# Nanobody substitutions against BolA

The target is BolA from Gallibacterium.

Target sequence: MNRQQQMTVLLQQELSPLHLEIINESHMHSSGKGDESHFKLIIVSERFQAMRAVMRHRLVYQLLAQQLADGVHALALHLYDPEEWKSLQQVPNSPNCMGVGE

Starting nanobody, numbered sequentially: EVQLVESGGGVVQPGRSLRLSCAASGFTSGDSKDHWVRQAPGKGLEWIGYIKNDGSTYYNPSLKSLVTISRDDSTNTLYLQMNSLRAEDTAIYYCAKLQIRRLRGGQRKAHFYWGKGTLVTVSS

This is the structural model for those sequences.
Amino acid sequence: MNRQQQMTVLLQQELSPLHLEIINESHMHSSGKGDESHFKLIIVSERFQAMRAVMRHRLVYQLLAQQLADGVHALALHLYDPEEWKSLQQVPNSPNCMGVGE
Amino acid sequence: EVQLVESGGGVVQPGRSLRLSCAASGFTSGDSKDHWVRQAPGKGLEWIGYIKNDGSTYYNPSLKSLVTISRDDSTNTLYLQMNSLRAEDTAIYYCAKLQIRRLRGGQRKAHFYWGKGTLVTVSS
């Protein structure tokens, strides 16, 4: 399995995310073609509920410590609980209108 | 008991330089990647870079011209030199040590250890 596949399996297993995006950004950082060295992660998980942002980032870093040991240089982490994620998906409407499944 | 303690934070004027230190104690010998990361108010963690046991360094390209990571092995101290500081460099700066151990059977186990952070405020 490549690094992206390894991270996908691990994050699904450990965080049961409602949304998971793993984006290889290695070409944007001049690390060499095909290095799989820089990733952007978007993770929505109930596990993050009531957890401060720094603790969410530490949790993800520890879950992915092996990949960071094996060649991943950097992770750009966007970590949300489901309520935060819903808020980000909303157009700037009044609070009442998003309850109808728009 | 393993410990990472950052120091050197404080209030600094824009355009100035600042060096942060991270003292490491209690770690066994072995491979590591020693990281600096930061968290600006209301933001997630931004990776700055790391240094390997052999002294090789790797940096976030957006910060590469502004920062230098070094380590003094005789004192087990990691340094972050920051130059030409700007208001957007205001953040809590953390050191983090990725320690890599070889297990029996040739497997490798990696673990992150984190400092508590030191606050840098860039303000006129």

All structures and binding effects here come from computation, not measurement.

## Arginine 108 to serine

Q: What does this CDR3 substitution do to the starting design, our first template?

A: Predicted binding is essentially unchanged, so the template stays. Arg108 forms a salt bridge with target Asp70, whereas serine hydrogen-bonds to target Gln66, which may compensate.

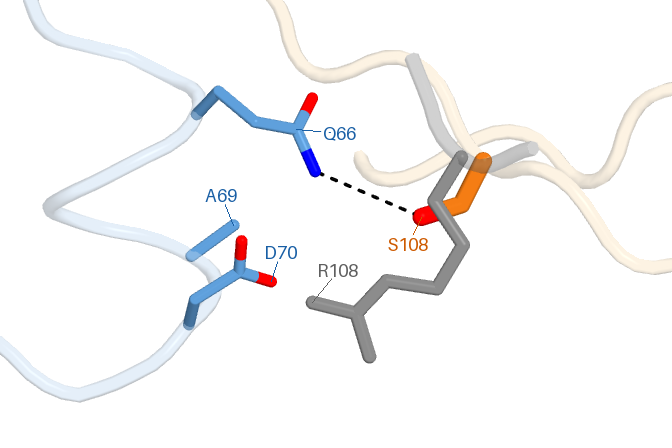
Arginine 108 to serine, with the old side chain gray, the new one orange and target Gln66, Ala69 and Asp70 blue. In every panel, a dashed line is a polar contact in that particular model; the text follows the consensus of the predictions, so the two can differ.

## Tyrosine 50 to leucine

Q: How does leucine fare in CDR2?

A: It is predicted to improve binding, and this mutant becomes the template. Leucine still rests against target His73 but loses tyrosine's hydrogen bond to it. Binder Leu45 also loses a backbone hydrogen bond to target His57. A smaller side chain may simply fit better beside His73.

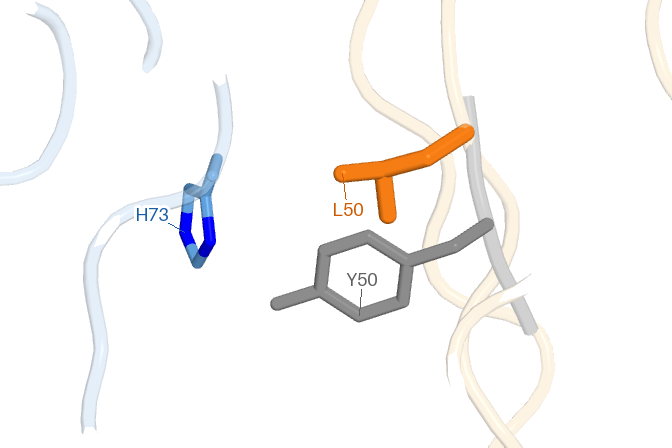
Tyrosine 50 to leucine, beside target His73.

## Phenylalanine 112 to threonine

Q: What follows from placing threonine here in CDR3?

A: A large predicted loss, so the template stands. Phe112 lies against target Tyr61, Ala65 and Leu68 and makes a backbone hydrogen bond with Gln62. The mutant cannot be placed reliably, perhaps because small, polar threonine cannot cover that hydrophobic helix face.

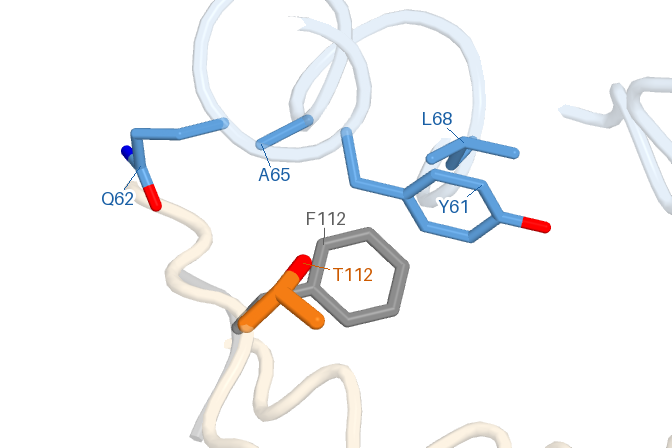
Phenylalanine 112 to threonine, with target Tyr61, Gln62, Ala65 and Leu68.

## Leucine 98 to phenylalanine, phenylalanine 112 to threonine

Q: What if CDR3 carries its ring at position 98 instead?

A: Predicted binding is greatly reduced, and neither substitution is kept. Binder Leu98 normally touches target Ala65, Leu68 and Ala69, adjoining the patch under Phe112. No dependable pose emerges, so the new ring apparently cannot replace the old.

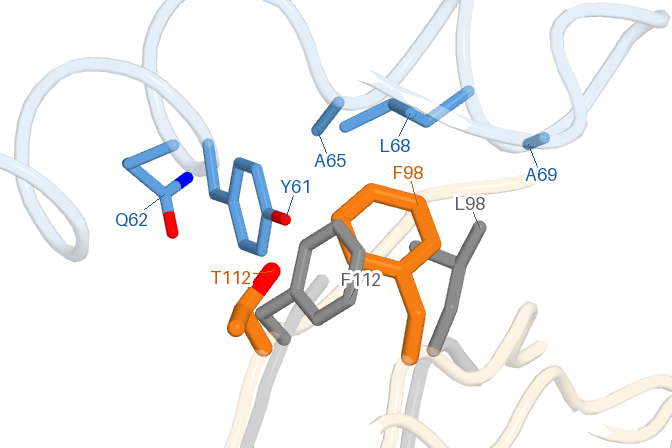
Leucine 98 to phenylalanine and phenylalanine 112 to threonine, with target Tyr61, Ala65, Leu68 and Ala69.

## Tyrosine 58 to lysine, phenylalanine 112 to leucine

Q: How does this CDR2 and CDR3 pair perform?

A: It is expected to hurt badly and is dropped. In the template, Tyr58 leans on target His73 and Phe112 covers the helix; the mutant's placement is uncertain. Hydrophobicity alone may be insufficient at 112, though Lys58 could also be responsible.

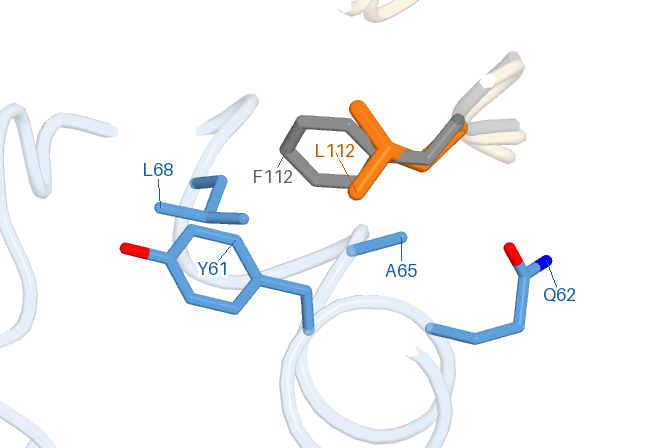
Phenylalanine 112 to leucine, with target Tyr61, Gln62, Ala65 and Leu68.

## Leucine 50 to phenylalanine, isoleucine 100 to leucine

Q: What do two hydrophobic exchanges, in CDR2 and CDR3, bring?

A: They are predicted to impair binding severely, so the template stays. Positions 50 and 100 still touch target His73 and Ala69, respectively, but binder Arg108 loses its salt bridge to target Asp70. Altered shapes may shift the loops, although neither substitution can be blamed alone.

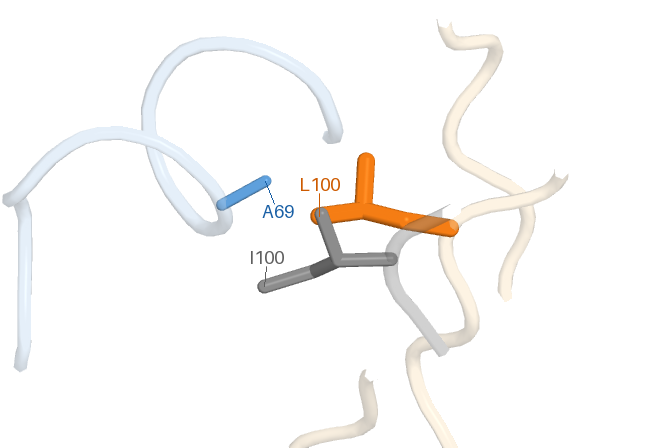
Isoleucine 100 to leucine, beside target Ala69.

## Arginine 108 to leucine

Q: What happens when this CDR3 position turns hydrophobic?

A: Predicted binding holds level, and the template keeps arginine. The salt bridge to target Asp70 disappears, while binder Leu108 and Ala110 gain backbone hydrogen bonds to target Gln66 and Gln62, respectively. The bridge appears replaceable.

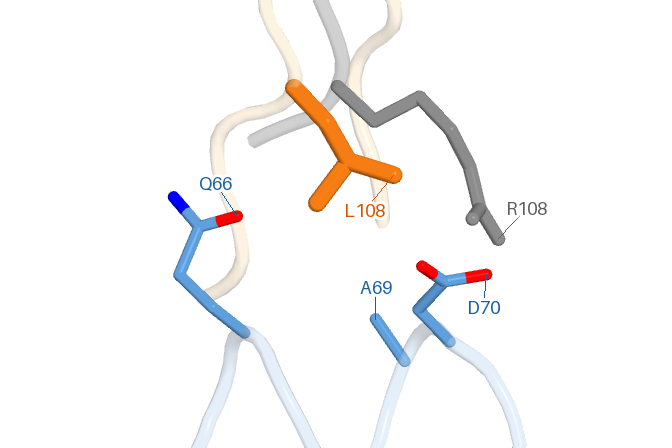
Arginine 108 to leucine, with target Gln66, Ala69 and Asp70.

## Histidine 111 to aspartate

Q: How is a negative charge received here in CDR3?

A: Predicted binding is about the same, and the template stands. Histidine rests against target Gln62, which aspartate only grazes, suggesting that this contact contributes little.

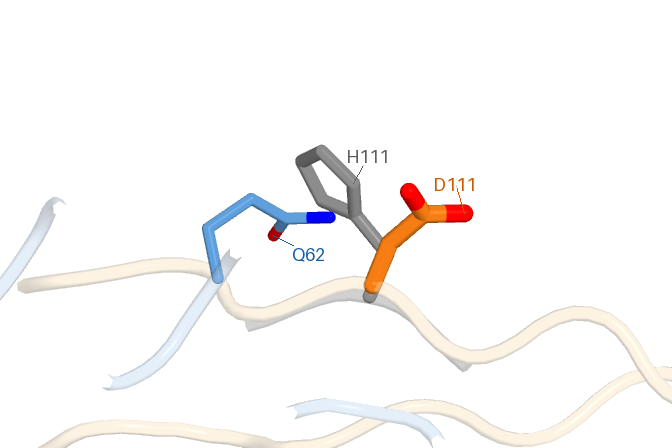
Histidine 111 to aspartate, beside target Gln62.

## Lysine 33 to glutamine, arginine 108 to tryptophan, histidine 111 to glutamine, phenylalanine 112 to tyrosine

Q: What comes of one CDR1 and three CDR3 substitutions?

A: Predicted binding falls sharply, and none is retained. The template's Lys33 hydrogen-bonds to the backbone of target Leu68, while the other three engage the target helix from Tyr61 to Asp70. The mutant has no trustworthy pose. Tyrosine's hydroxyl may suit the hydrophobic patch poorly, but its effect is not isolated.

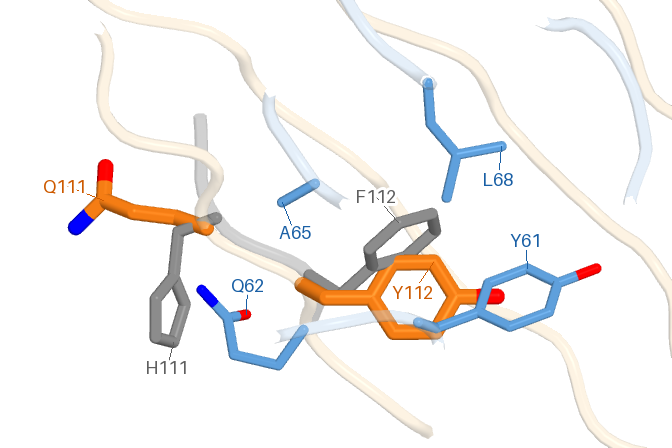
Phenylalanine 112 to tyrosine and histidine 111 to glutamine, overlaid on the template's pose with target Tyr61, Gln62, Ala65 and Leu68.

## Histidine 35 to threonine, phenylalanine 112 to histidine

Q: How do these CDR1 and CDR3 substitutions fare together?

A: The predicted loss is large, and both are discarded. The mutant's binding position is unresolved. Since binder His35 only brushes target His73, the more polar ring at 112 is the likelier cause.

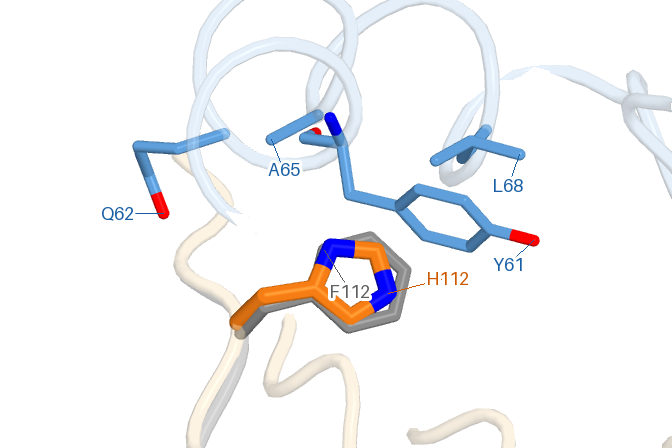
Phenylalanine 112 to histidine, with target Tyr61, Gln62, Ala65 and Leu68.

## Lysine 33 to arginine, leucine 50 to tyrosine, alanine 110 to valine, histidine 111 to threonine

Q: What results from altering all three CDRs?

A: The combination is expected to hurt, so the template stays. Arg33 loses lysine's hydrogen bond to the backbone of target Leu68, and Thr111 scarcely reaches target Gln62. Val110 adds target Gln66 and Ala69 to alanine's contact with Ala65, while Tyr50 regains its hydrogen bond to target His73. Tyrosine's return plausibly contributes, since leucine outperforms it in isolation.

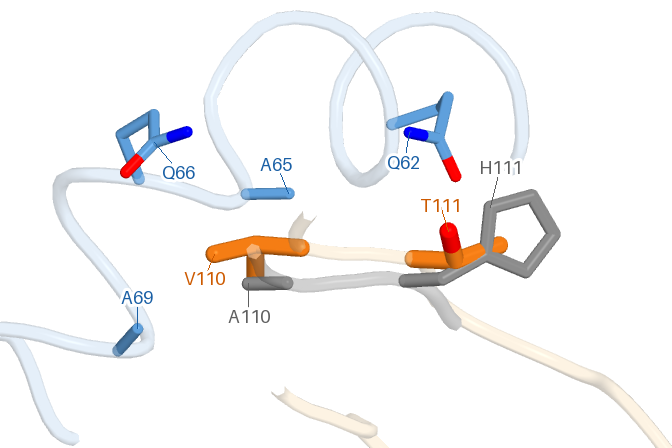
Alanine 110 to valine and histidine 111 to threonine, with target Gln62, Ala65, Gln66 and Ala69.

## Leucine 50 to proline, lysine 52 to histidine, lysine 109 to histidine, histidine 111 to leucine

Q: What about two substitutions each in CDR2 and CDR3?

A: Predicted binding is greatly improved, making this mutant the template. Pro50 keeps the contact with target His73, and His52 adds one that lysine lacks. His109 has no stable partner, and Leu111 only skims target Gln62. Binder Trp47 now reaches target His38 and Ala76, and binder Ala110 gains a backbone hydrogen bond to Gln62. Closer seating against the target's strands may contribute, but the credit belongs to the set.

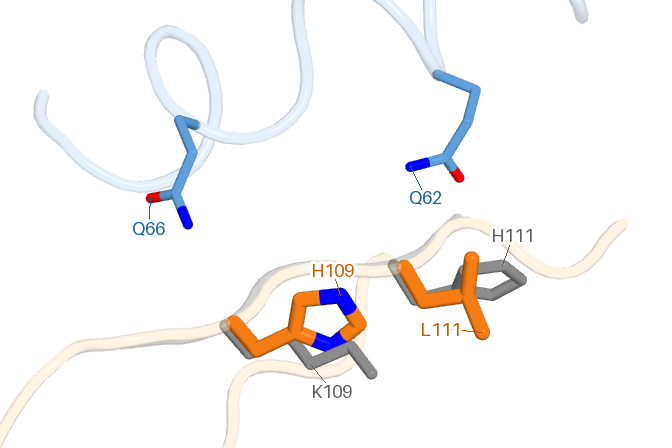
Histidine 111 to leucine and lysine 109 to histidine, with target Gln62 and Gln66.

## Leucine 111 to histidine

Q: What does reversing just this CDR3 substitution do?

A: It is predicted to impair binding, so Leu111 stays. Histidine touches and hydrogen-bonds to target Gln62, which leucine hardly meets. This isolates a benefit of leucine in this template, one the contacts do not explain.

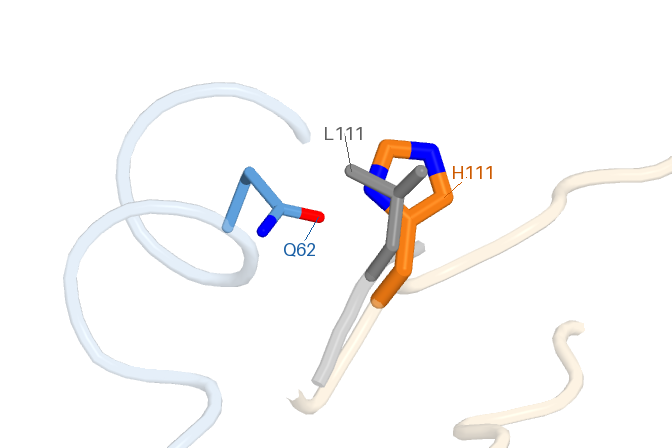
Leucine 111 to histidine, beside target Gln62.

## Histidine 52 to lysine, arginine 101 to glutamine

Q: How does lysine's return to CDR2 combine with glutamine in CDR3?

A: Predicted binding is reduced, and the template stands. Position 52 loses its contact with target His73, a possible cause, while 101 has no lasting contact either way. Binder Lys33 also leaves target Ala69 and hydrogen-bonds to the backbone of target Val72.

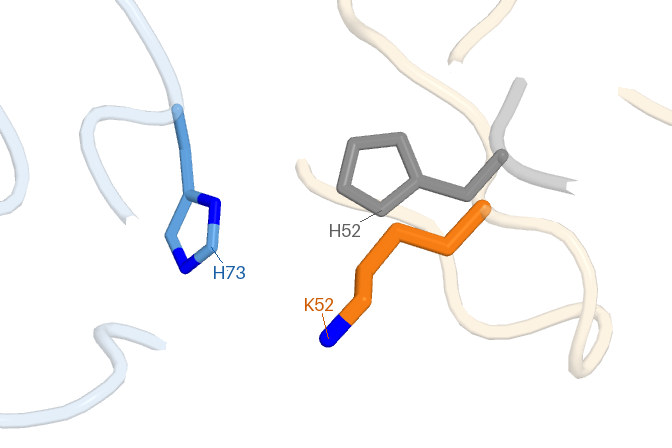
Histidine 52 to lysine, beside target His73.

## Lysine 33 to histidine, histidine 52 to lysine

Q: And if that lysine comes with histidine in CDR1?

A: The pair is expected to help and enters the template. Lys52 now hydrogen-bonds to target His73 and the backbone of Leu68 and Val72. His33 keeps the contact and backbone hydrogen bond with target Ala69 but gives up the bond to Leu68. The positions seem coupled: removing Lys33 may free room or ease charge repulsion for Lys52.

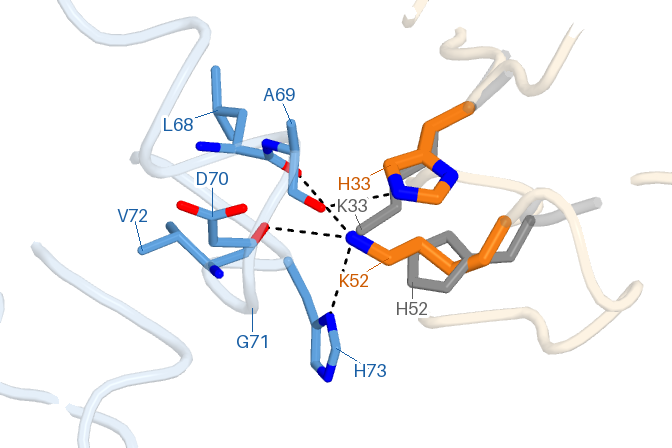
Lysine 33 to histidine and histidine 52 to lysine, with target Leu68 through His73.

## Tyrosine 58 to threonine, leucine 98 to arginine

Q: What follows from threonine in CDR2 and arginine in CDR3?

A: A steep predicted loss, so neither is kept. In the template, Tyr58 meets target His73 and Leu98 covers target Ala65, Leu68 and Ala69; the mutant yields no convincing pose. Burying a charge on that nonpolar patch is probably costly, though losing the ring may matter too.

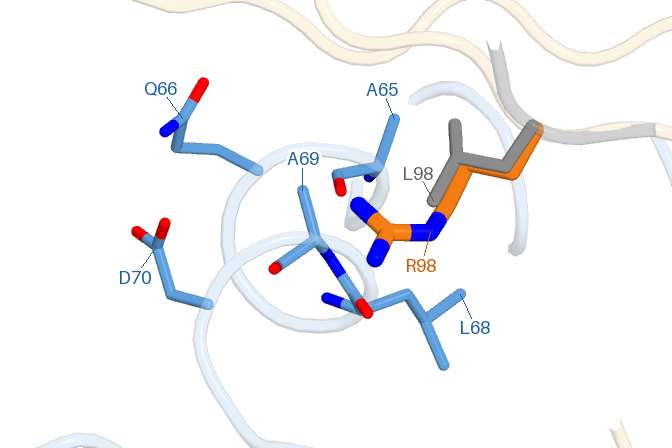
Leucine 98 to arginine, overlaid on the template's pose with target Ala65, Leu68, Ala69 and Asp70.

## The final design

The best design comes from the mutant pairing His33 with Lys52, and its predicted binding is far better than the start's. Its net substitutions are lysine 33 to histidine, tyrosine 50 to proline, lysine 109 to histidine and histidine 111 to leucine.

Final sequence: EVQLVESGGGVVQPGRSLRLSCAASGFTSGDSHDHWVRQAPGKGLEWIGPIKNDGSTYYNPSLKSLVTISRDDSTNTLYLQMNSLRAEDTAIYYCAKLQIRRLRGGQRHALFYWGKGTLVTVSS

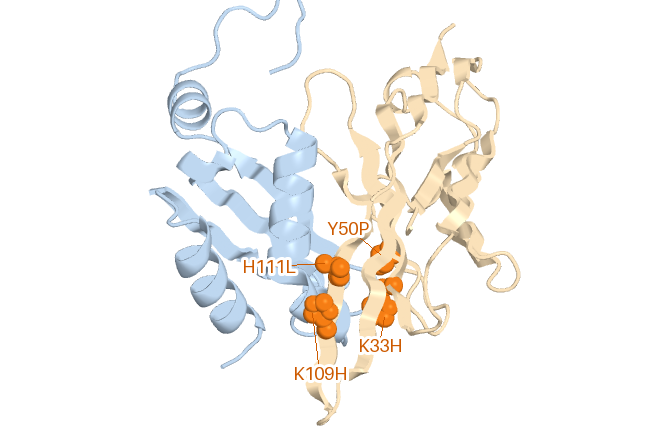
The final complex, with BolA pale blue, the nanobody pale orange and side chains that differ from the start as orange spheres.

## What BolA wants from a binder

The predictions favor hydrophobic cover for target Tyr61, Ala65, Leu68 and Ala69, supplied by binder Phe112, Leu98 and Ile100. The binder's framework, never varied here, extends the interface: Leu45, Tyr94 and Trp114 meet the target helix from Ala53 to Tyr61, and Trp47 lies on its strands.

Around target His73, they favor a compact, nonaromatic residue at binder position 50, with Tyr58 retained and Lys52 donating hydrogen bonds alongside His33. Leucine is preferred over histidine at binder position 111, while 108 tolerates serine or leucine.

Above all, the predictions argue against replacing Phe112, since every mutant lacking it fares far worse. They also discourage aromatic rings at 50 and, less certainly, a charge at 98.